Designing a nanobody against a Hyphomicrobiales carrier domain-containing protein

Target sequence: MTEEQMSQAQAATTDPRISKQSLREQLSRFLDEEPEDDDNLMDFGLTSIGAMKLVSEWKAAGIPVSFPELASNPTIDGIWDLLQAKAPEPRLDDQWH

Starting nanobody (VHH): QVQLVESGGGLVQAGGSLRLSCVVSGSVPGPVEYGWYRQAPGKQRELVAAIDSKDETVYVDSVKGRFTISKDNAKKTVYLQMNSLKPEDTADYFCNLWRSGRRRYEVWGQGTQVTVSS

Structure prediction before any mutation:
Amino acid sequence: MTEEQMSQAQAATTDPRISKQSLREQLSRFLDEEPEDDDNLMDFGLTSIGAMKLVSEWKAAGIPVSFPELASNPTIDGIWDLLQAKAPEPRLDDQWH
Amino acid sequence: QVQLVESGGGLVQAGGSLRLSCVVSGSVPGPVEYGWYRQAPGKQRELVAAIDSKDETVYVDSVKGRFTISKDNAKKTVYLQMNSLKPEDTADYFCNLWRSGRRRYEVWGQGTQVTVSS
Repeated sequence: MTEEQMSQAQAATTDPRISKQSLREQLSRFLDEEPEDDDNLMDFGLTSIGAMKLVSEWKAAGIPVSFPELASNPTIDGIWDLLQAKAPEPRLDDQWH
Repeated sequence: QVQLVESGGGLVQAGGSLRLSCVVSGSVPGPVEYGWYRQAPGKQRELVAAIDSKDETVYVDSVKGRFTISKDNAKKTVYLQMNSLKPEDTADYFCNLWRSGRRRYEVWGQGTQVTVSS
């Protein structure tokens, strides 16, 4: 598999709520450097456009996060807590209802 | 040293259009993101639209299909074309310039008032 194929497959199946590592993998394309869990992501390359794209992707996956909520504590720890508070059940099973 | 000056605000009837301009002066320190924000009385400032150095854009849902952000690098100007205006679009509109990373850089303009009458 090419590096591009592996990256696309991981993005398609990775749920940011499974672990902080899965969240880090989704954030990585918007960052210039790898942060610690409490580092401000704006210092590591996250922009308004990157954050809005991420919010839009999460909304499309059924995770109703808003840009102001993400921006209020833009750290891996802050976003992790936000995601856990917003997730009713794992969304990997679309047959659940 | 970088300064942003907004213009183009005013009073307009619902359904009307306005074009906001943000003129950038001074030396911009590399690739930046430009944004339009707005603040209605008694509310927090909110992002409306943003555009980066590669012309990628984002919009909040409430303005998608009605507002367009653009830039003219030769004129050092950022625009917000606002169509189909609604009374809820009434706010002070602010231009912003932002660079992320270890030496974050952010500049705000002074704002221009948009009032949409019903």

The site on the target combines the helical residues M42, D43, F44, S48, I49, M52, K53 and F67 with the loop residues G45, L46 and T47. At the start, the nanobody's CDR1 meets T47, S48 and I49, its CDR2 covers I49, M52 and K53, and its CDR3 lies along M42, D43 and G45. Its framework residue L47 rests on the target's M52 and F67.

All structures and outcomes here are computed, and none comes from a binding experiment. Residues are numbered sequentially along each chain, not by an antibody scheme. Every mutation is in the nanobody, and each round is compared with the parent sequence, meaning the best design up to that point.

Round 1. E33F sharply reduces predicted binding. In the parent sequence, this CDR1 glutamate hydrogen bonds to the target's T47 and S48 and to the backbone of S48 and I49, while packing against the latter two. The variant cannot be placed on the target with confidence. The first turn of a helix typically exposes backbone NH groups that suit a carboxylate, and a phenyl ring probably leaves them unsatisfied.

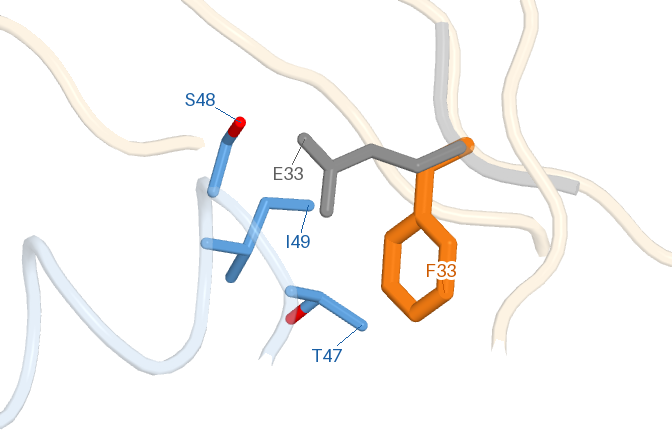
E33F beside the target's T47, S48 and I49, with the old side chain in gray, the new one in orange and target residues in blue. Each close-up shows one of several predicted models, with close polar atoms joined by dashes; the text follows the consensus of the predictions, so the two can differ.

Round 2. D52L+S100W is predicted to be harmful. D52 in CDR2 lies against the target's I49, while S100 in CDR3 sits on the target's G45 and hydrogen bonds to its backbone. No reliable pose emerges for the variant. Tryptophan may be too large for a spot so close to the target's main chain, but either mutation could be responsible.

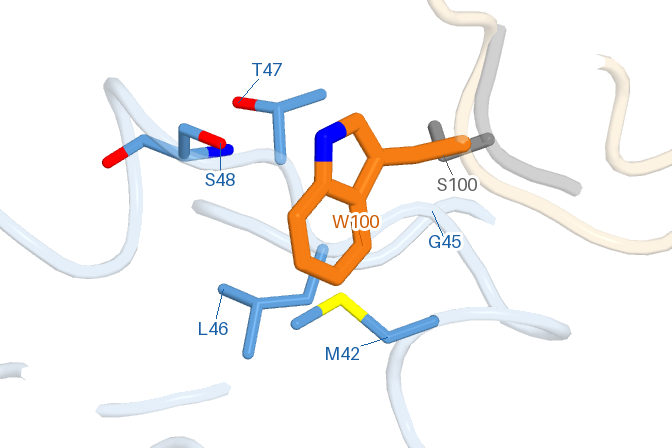
S100W laid onto the parent's pose, near the target's M42, G45 and T47.

Round 3. With V58L, predicted binding is reduced. The CDR2 valine packs against the target's I49 and M52, whereas the leucine variant has no dependable binding mode. Both side chains are hydrophobic, so the likely issue is size or shape.

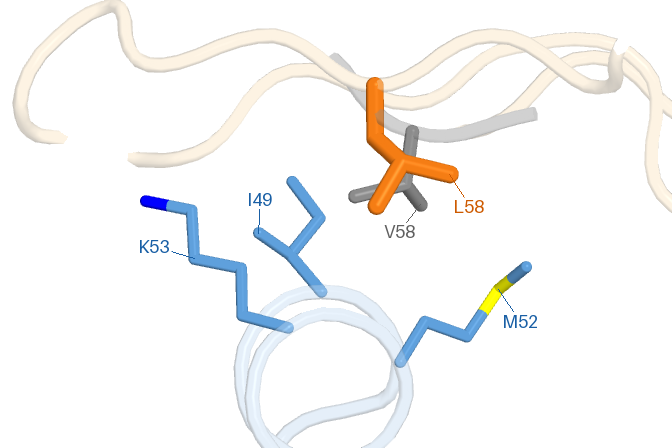
V58L with the target's I49, M52 and K53.

Round 4. V58I+R104S also lowers predicted binding. Besides enlarging the residue that rests on the target's I49 and M52, it removes a CDR3 arginine that packs on the target's M42 and D43 and forms a salt bridge with D43. The resulting pose is uncertain. Isoleucine keeps valine's branching, so the outcome would fit a tight space at 58, although the lost arginine confounds that reading.

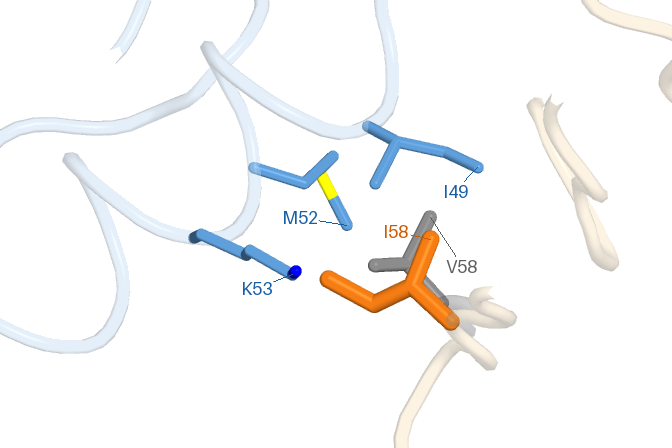
V58I with the target's I49, M52 and K53.

Round 5. D52Y is predicted to be harmful. The short aspartate fits against the target's I49, and with tyrosine the model no longer settles on a trustworthy complex. An aromatic ring might seem a natural partner for isoleucine, but there may be too little room, or the aspartate may help shape CDR2.

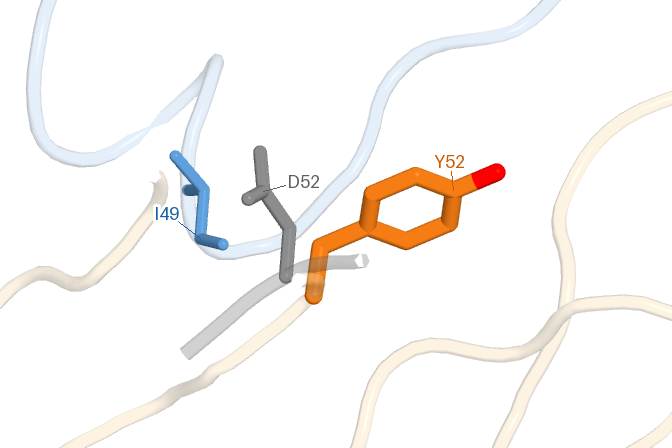
D52Y next to the target's I49.

Round 6. For D52L+Y59P, predicted binding is greatly reduced. In the parent sequence, D52 contacts the target's I49, and Y59, also in CDR2, only grazes the target's M52. The variant lacks a credible pose. Proline removes a backbone NH and restricts the chain, so it could distort the strand carrying V58, though its effect cannot be separated from that of D52L.

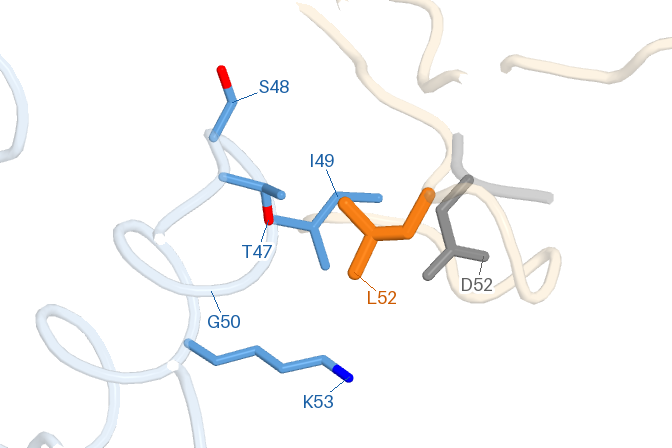
D52L laid onto the parent's pose, near the target's S48, I49 and K53.

Round 7. E33Y is predicted to be very harmful. The glutamate's hydrogen bonds to the target's T47, S48 and I49 give way to an unresolved binding mode. Tyrosine has a hydroxyl, but a neutral group at the end of a rigid ring seems a poor substitute for a carboxylate.

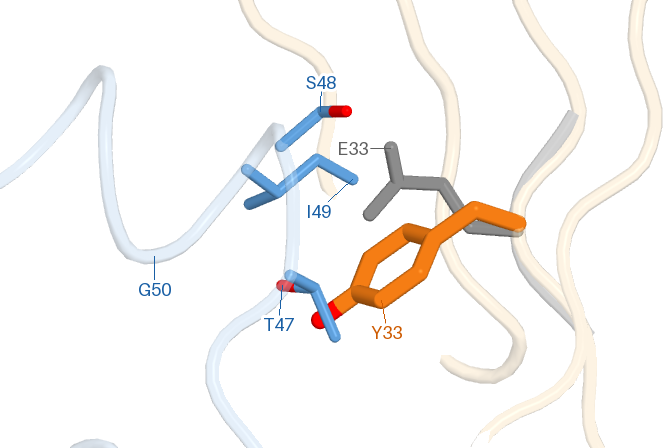
E33Y laid onto the parent's pose, beside the target's T47, S48 and I49.

Round 8. E33T+S100Y brings a large drop in predicted binding. It replaces both the glutamate bonded to the target's T47 to I49 stretch and the serine on the target's G45, and no convincing complex results. Threonine is probably too short to stand in for glutamate, and tyrosine may crowd the target's loop. The two effects cannot be told apart.

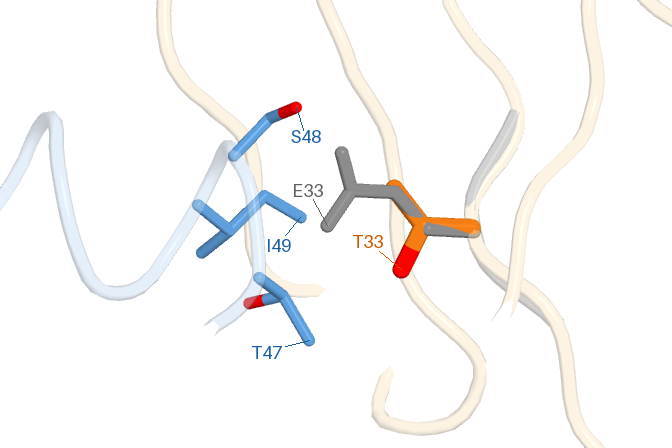
E33T laid onto the parent's pose, beside the target's T47, S48 and I49.

Round 9. Predicted binding is reduced by I51S+G101H. I51 in CDR2 only brushes the target's I49, while G101 in CDR3 makes a backbone-to-backbone hydrogen bond with the target's M42. The variant's placement is unreliable. Histidine may disfavor a loop shape that glycine allows, or serine may weaken the nanobody's own packing.

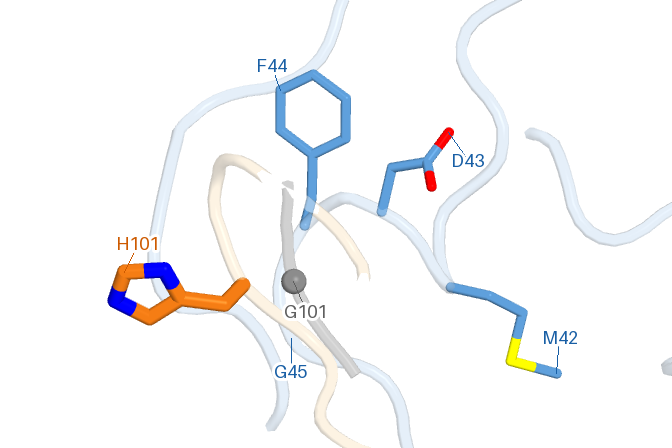
G101H near the target's M42, D43, F44 and G45.

Round 10. W98I improves predicted binding and is carried forward. The CDR3 tryptophan packs on the target's M42, whereas isoleucine only lightly touches M42 and S48. Elsewhere, the nanobody's framework Y37 gains a hydrogen bond to the target's S48, and S100 moves its hydrogen bond from the backbone of the target's G45 to that of L46. R104 stops packing on the target's D43 but keeps the salt bridge. Since position 98 itself makes less contact, the benefit probably comes from removing bulk and letting its neighbors settle.

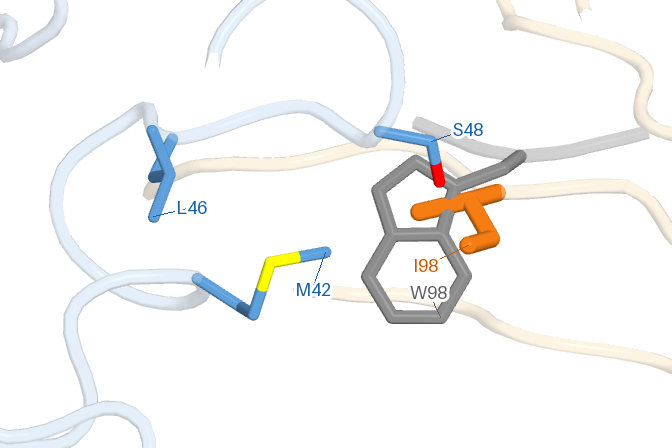
W98I with the target's M42, L46 and S48.

Round 11. E106N is predicted to be harmful. Neither glutamate nor asparagine at this CDR3 position makes a lasting contact with the target, so the contacts do not explain the loss.

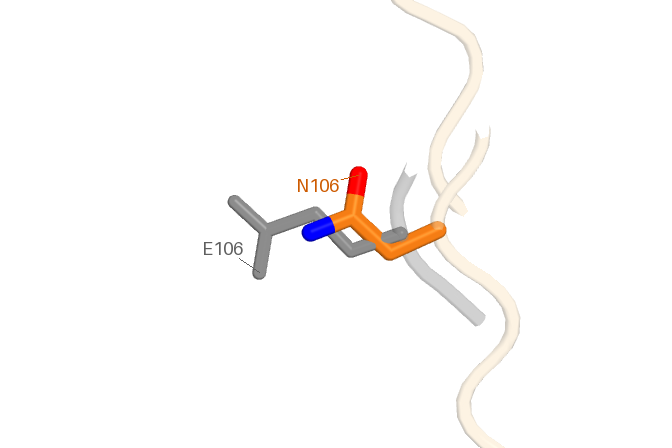
E106N, with no target residue close enough to be drawn.

Round 12. With I51W+R102T, predicted binding is strongly reduced. I51 is at the fringe of the target's I49, and R102 in CDR3 shares a backbone-to-backbone hydrogen bond with the target's D43. The variant finds no well-defined pose. Threonine could in principle make the same backbone bond, so an altered loop shape or crowding from the tryptophan are plausible causes.

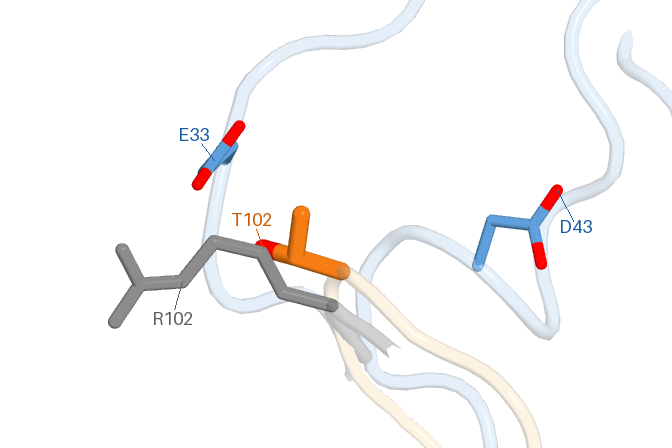
R102T laid onto the parent's pose, near the target's own E33 and D43.

Round 13. S100A+R104S leaves predicted binding essentially unchanged, and the parent sequence stays. Alanine still packs on the target's G45 but cannot make serine's hydrogen bond to the L46 backbone. S104 trades the salt bridge with the target's D43 for a hydrogen bond and packs against M42 and D43. Neither the hydroxyl at 100 nor the charge at 104 appears essential here.

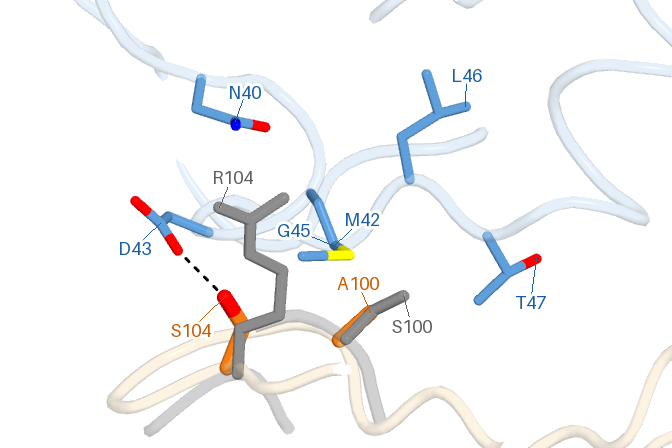
S100A+R104S with the target's M42, D43, G45 and L46.

Round 14. K54S is predicted to be harmless, but offers no gain and is not kept. This CDR2 position has no steady contact with the target as either lysine or serine, which fits the result.

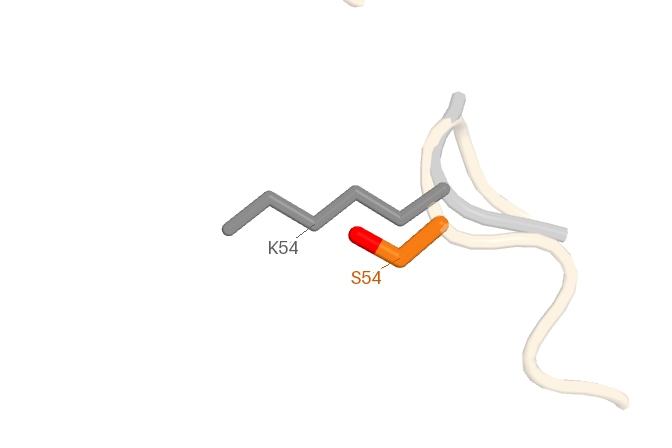
K54S, with no target residue near enough to be shown.

Round 15. I98M+R104S is predicted to be helpful, and both mutations join the parent sequence. Where isoleucine only skims the target's M42 and S48, methionine packs against M42 and T47. S104 gives up arginine's M42 packing and D43 salt bridge, and hydrogen bonds to D43 instead. The S100 hydrogen bond returns from the target's L46 backbone to G45. Flexible methionine may supply reach without tryptophan's bulk, but the gain belongs to the pair.

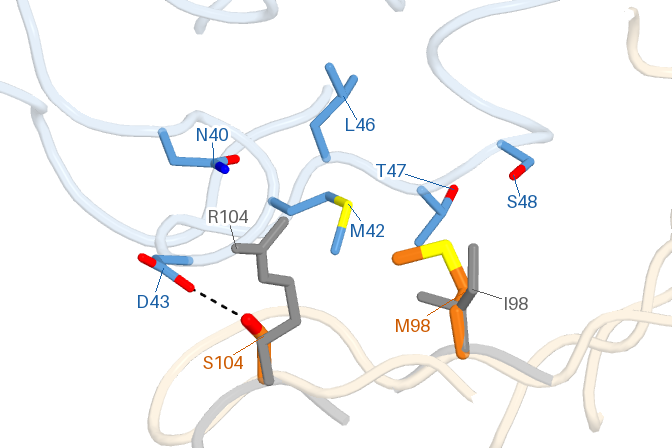
I98M+R104S with the target's M42, D43, T47 and S48.

Round 16. With P29I+S100A, predicted binding is improved, and both are kept. Position 29 in CDR1 has no persistent target contact before or after. A100 loses serine's hydrogen bond to the target's G45 backbone but packs on M42 and T47 as well as G45, and S104 now rests on M42 too. A methyl group may nestle better here, or replacing proline may relax CDR1. Since S100A was part of a neutral pair in round 13, it cannot be credited alone.

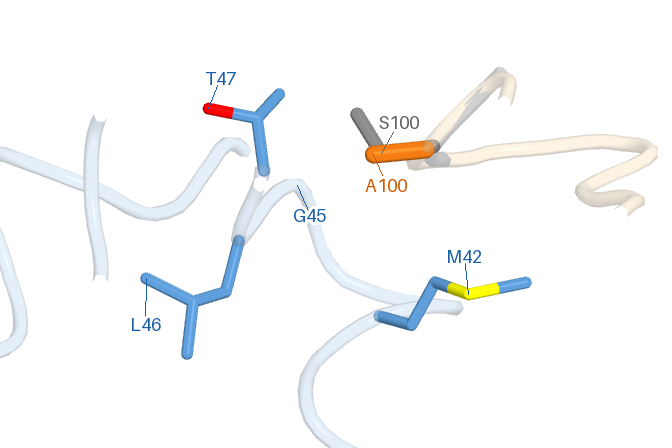
S100A with the target's M42, G45, L46 and T47.

The best design overall carries P29I+W98M+S100A+R104S relative to the start. Its predicted binding is greatly improved, although the modelled interface is only moderately confident.

Final nanobody: QVQLVESGGGLVQAGGSLRLSCVVSGSVIGPVEYGWYRQAPGKQRELVAAIDSKDETVYVDSVKGRFTISKDNAKKTVYLQMNSLKPEDTADYFCNLMRAGRRSYEVWGQGTQVTVSS

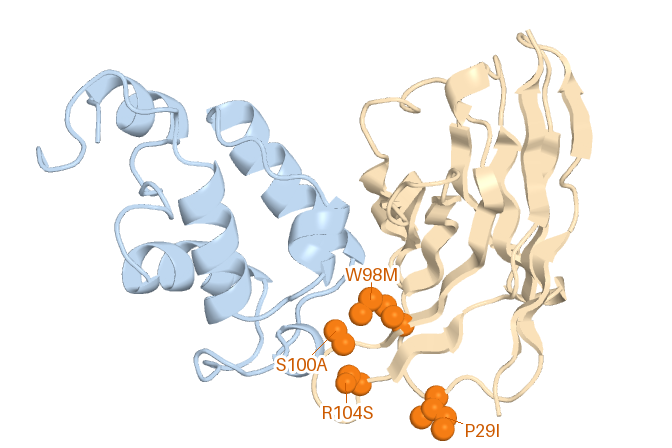
The whole final complex, with the target in pale blue, the nanobody in pale orange and side chains that differ from the start as orange spheres.

For this target, the predictions favor a glutamate at nanobody position 33, hydrogen bonded to the target's T47, S48 and I49. Around the target's I49 and M52 they favor compact side chains, namely the nanobody's A50, D52 and V58, with its E56 pairing with the target's K53. The framework contributes too: Y37 hydrogen bonds to the target's S48, Y37 and L47 cover F67, and Q44 and E46 rest on P68. These framework residues, A50 and E56 were never varied, so their roles are inferred from contacts alone.

Along the target's M42 to T47 stretch, the predictions favor a CDR3 with an aliphatic residue at 98, a small one at 100, G101 for the backbone bond to M42, and a hydrogen bond donor at 104 for D43, where serine is enough. They argue against aromatics at 33 and 52, tryptophan at 98, leucine at 58 and asparagine at 106. Large rings at 100, proline at 59 and changes at 51, 101 or 102 also look risky, though these were only tested alongside other mutations.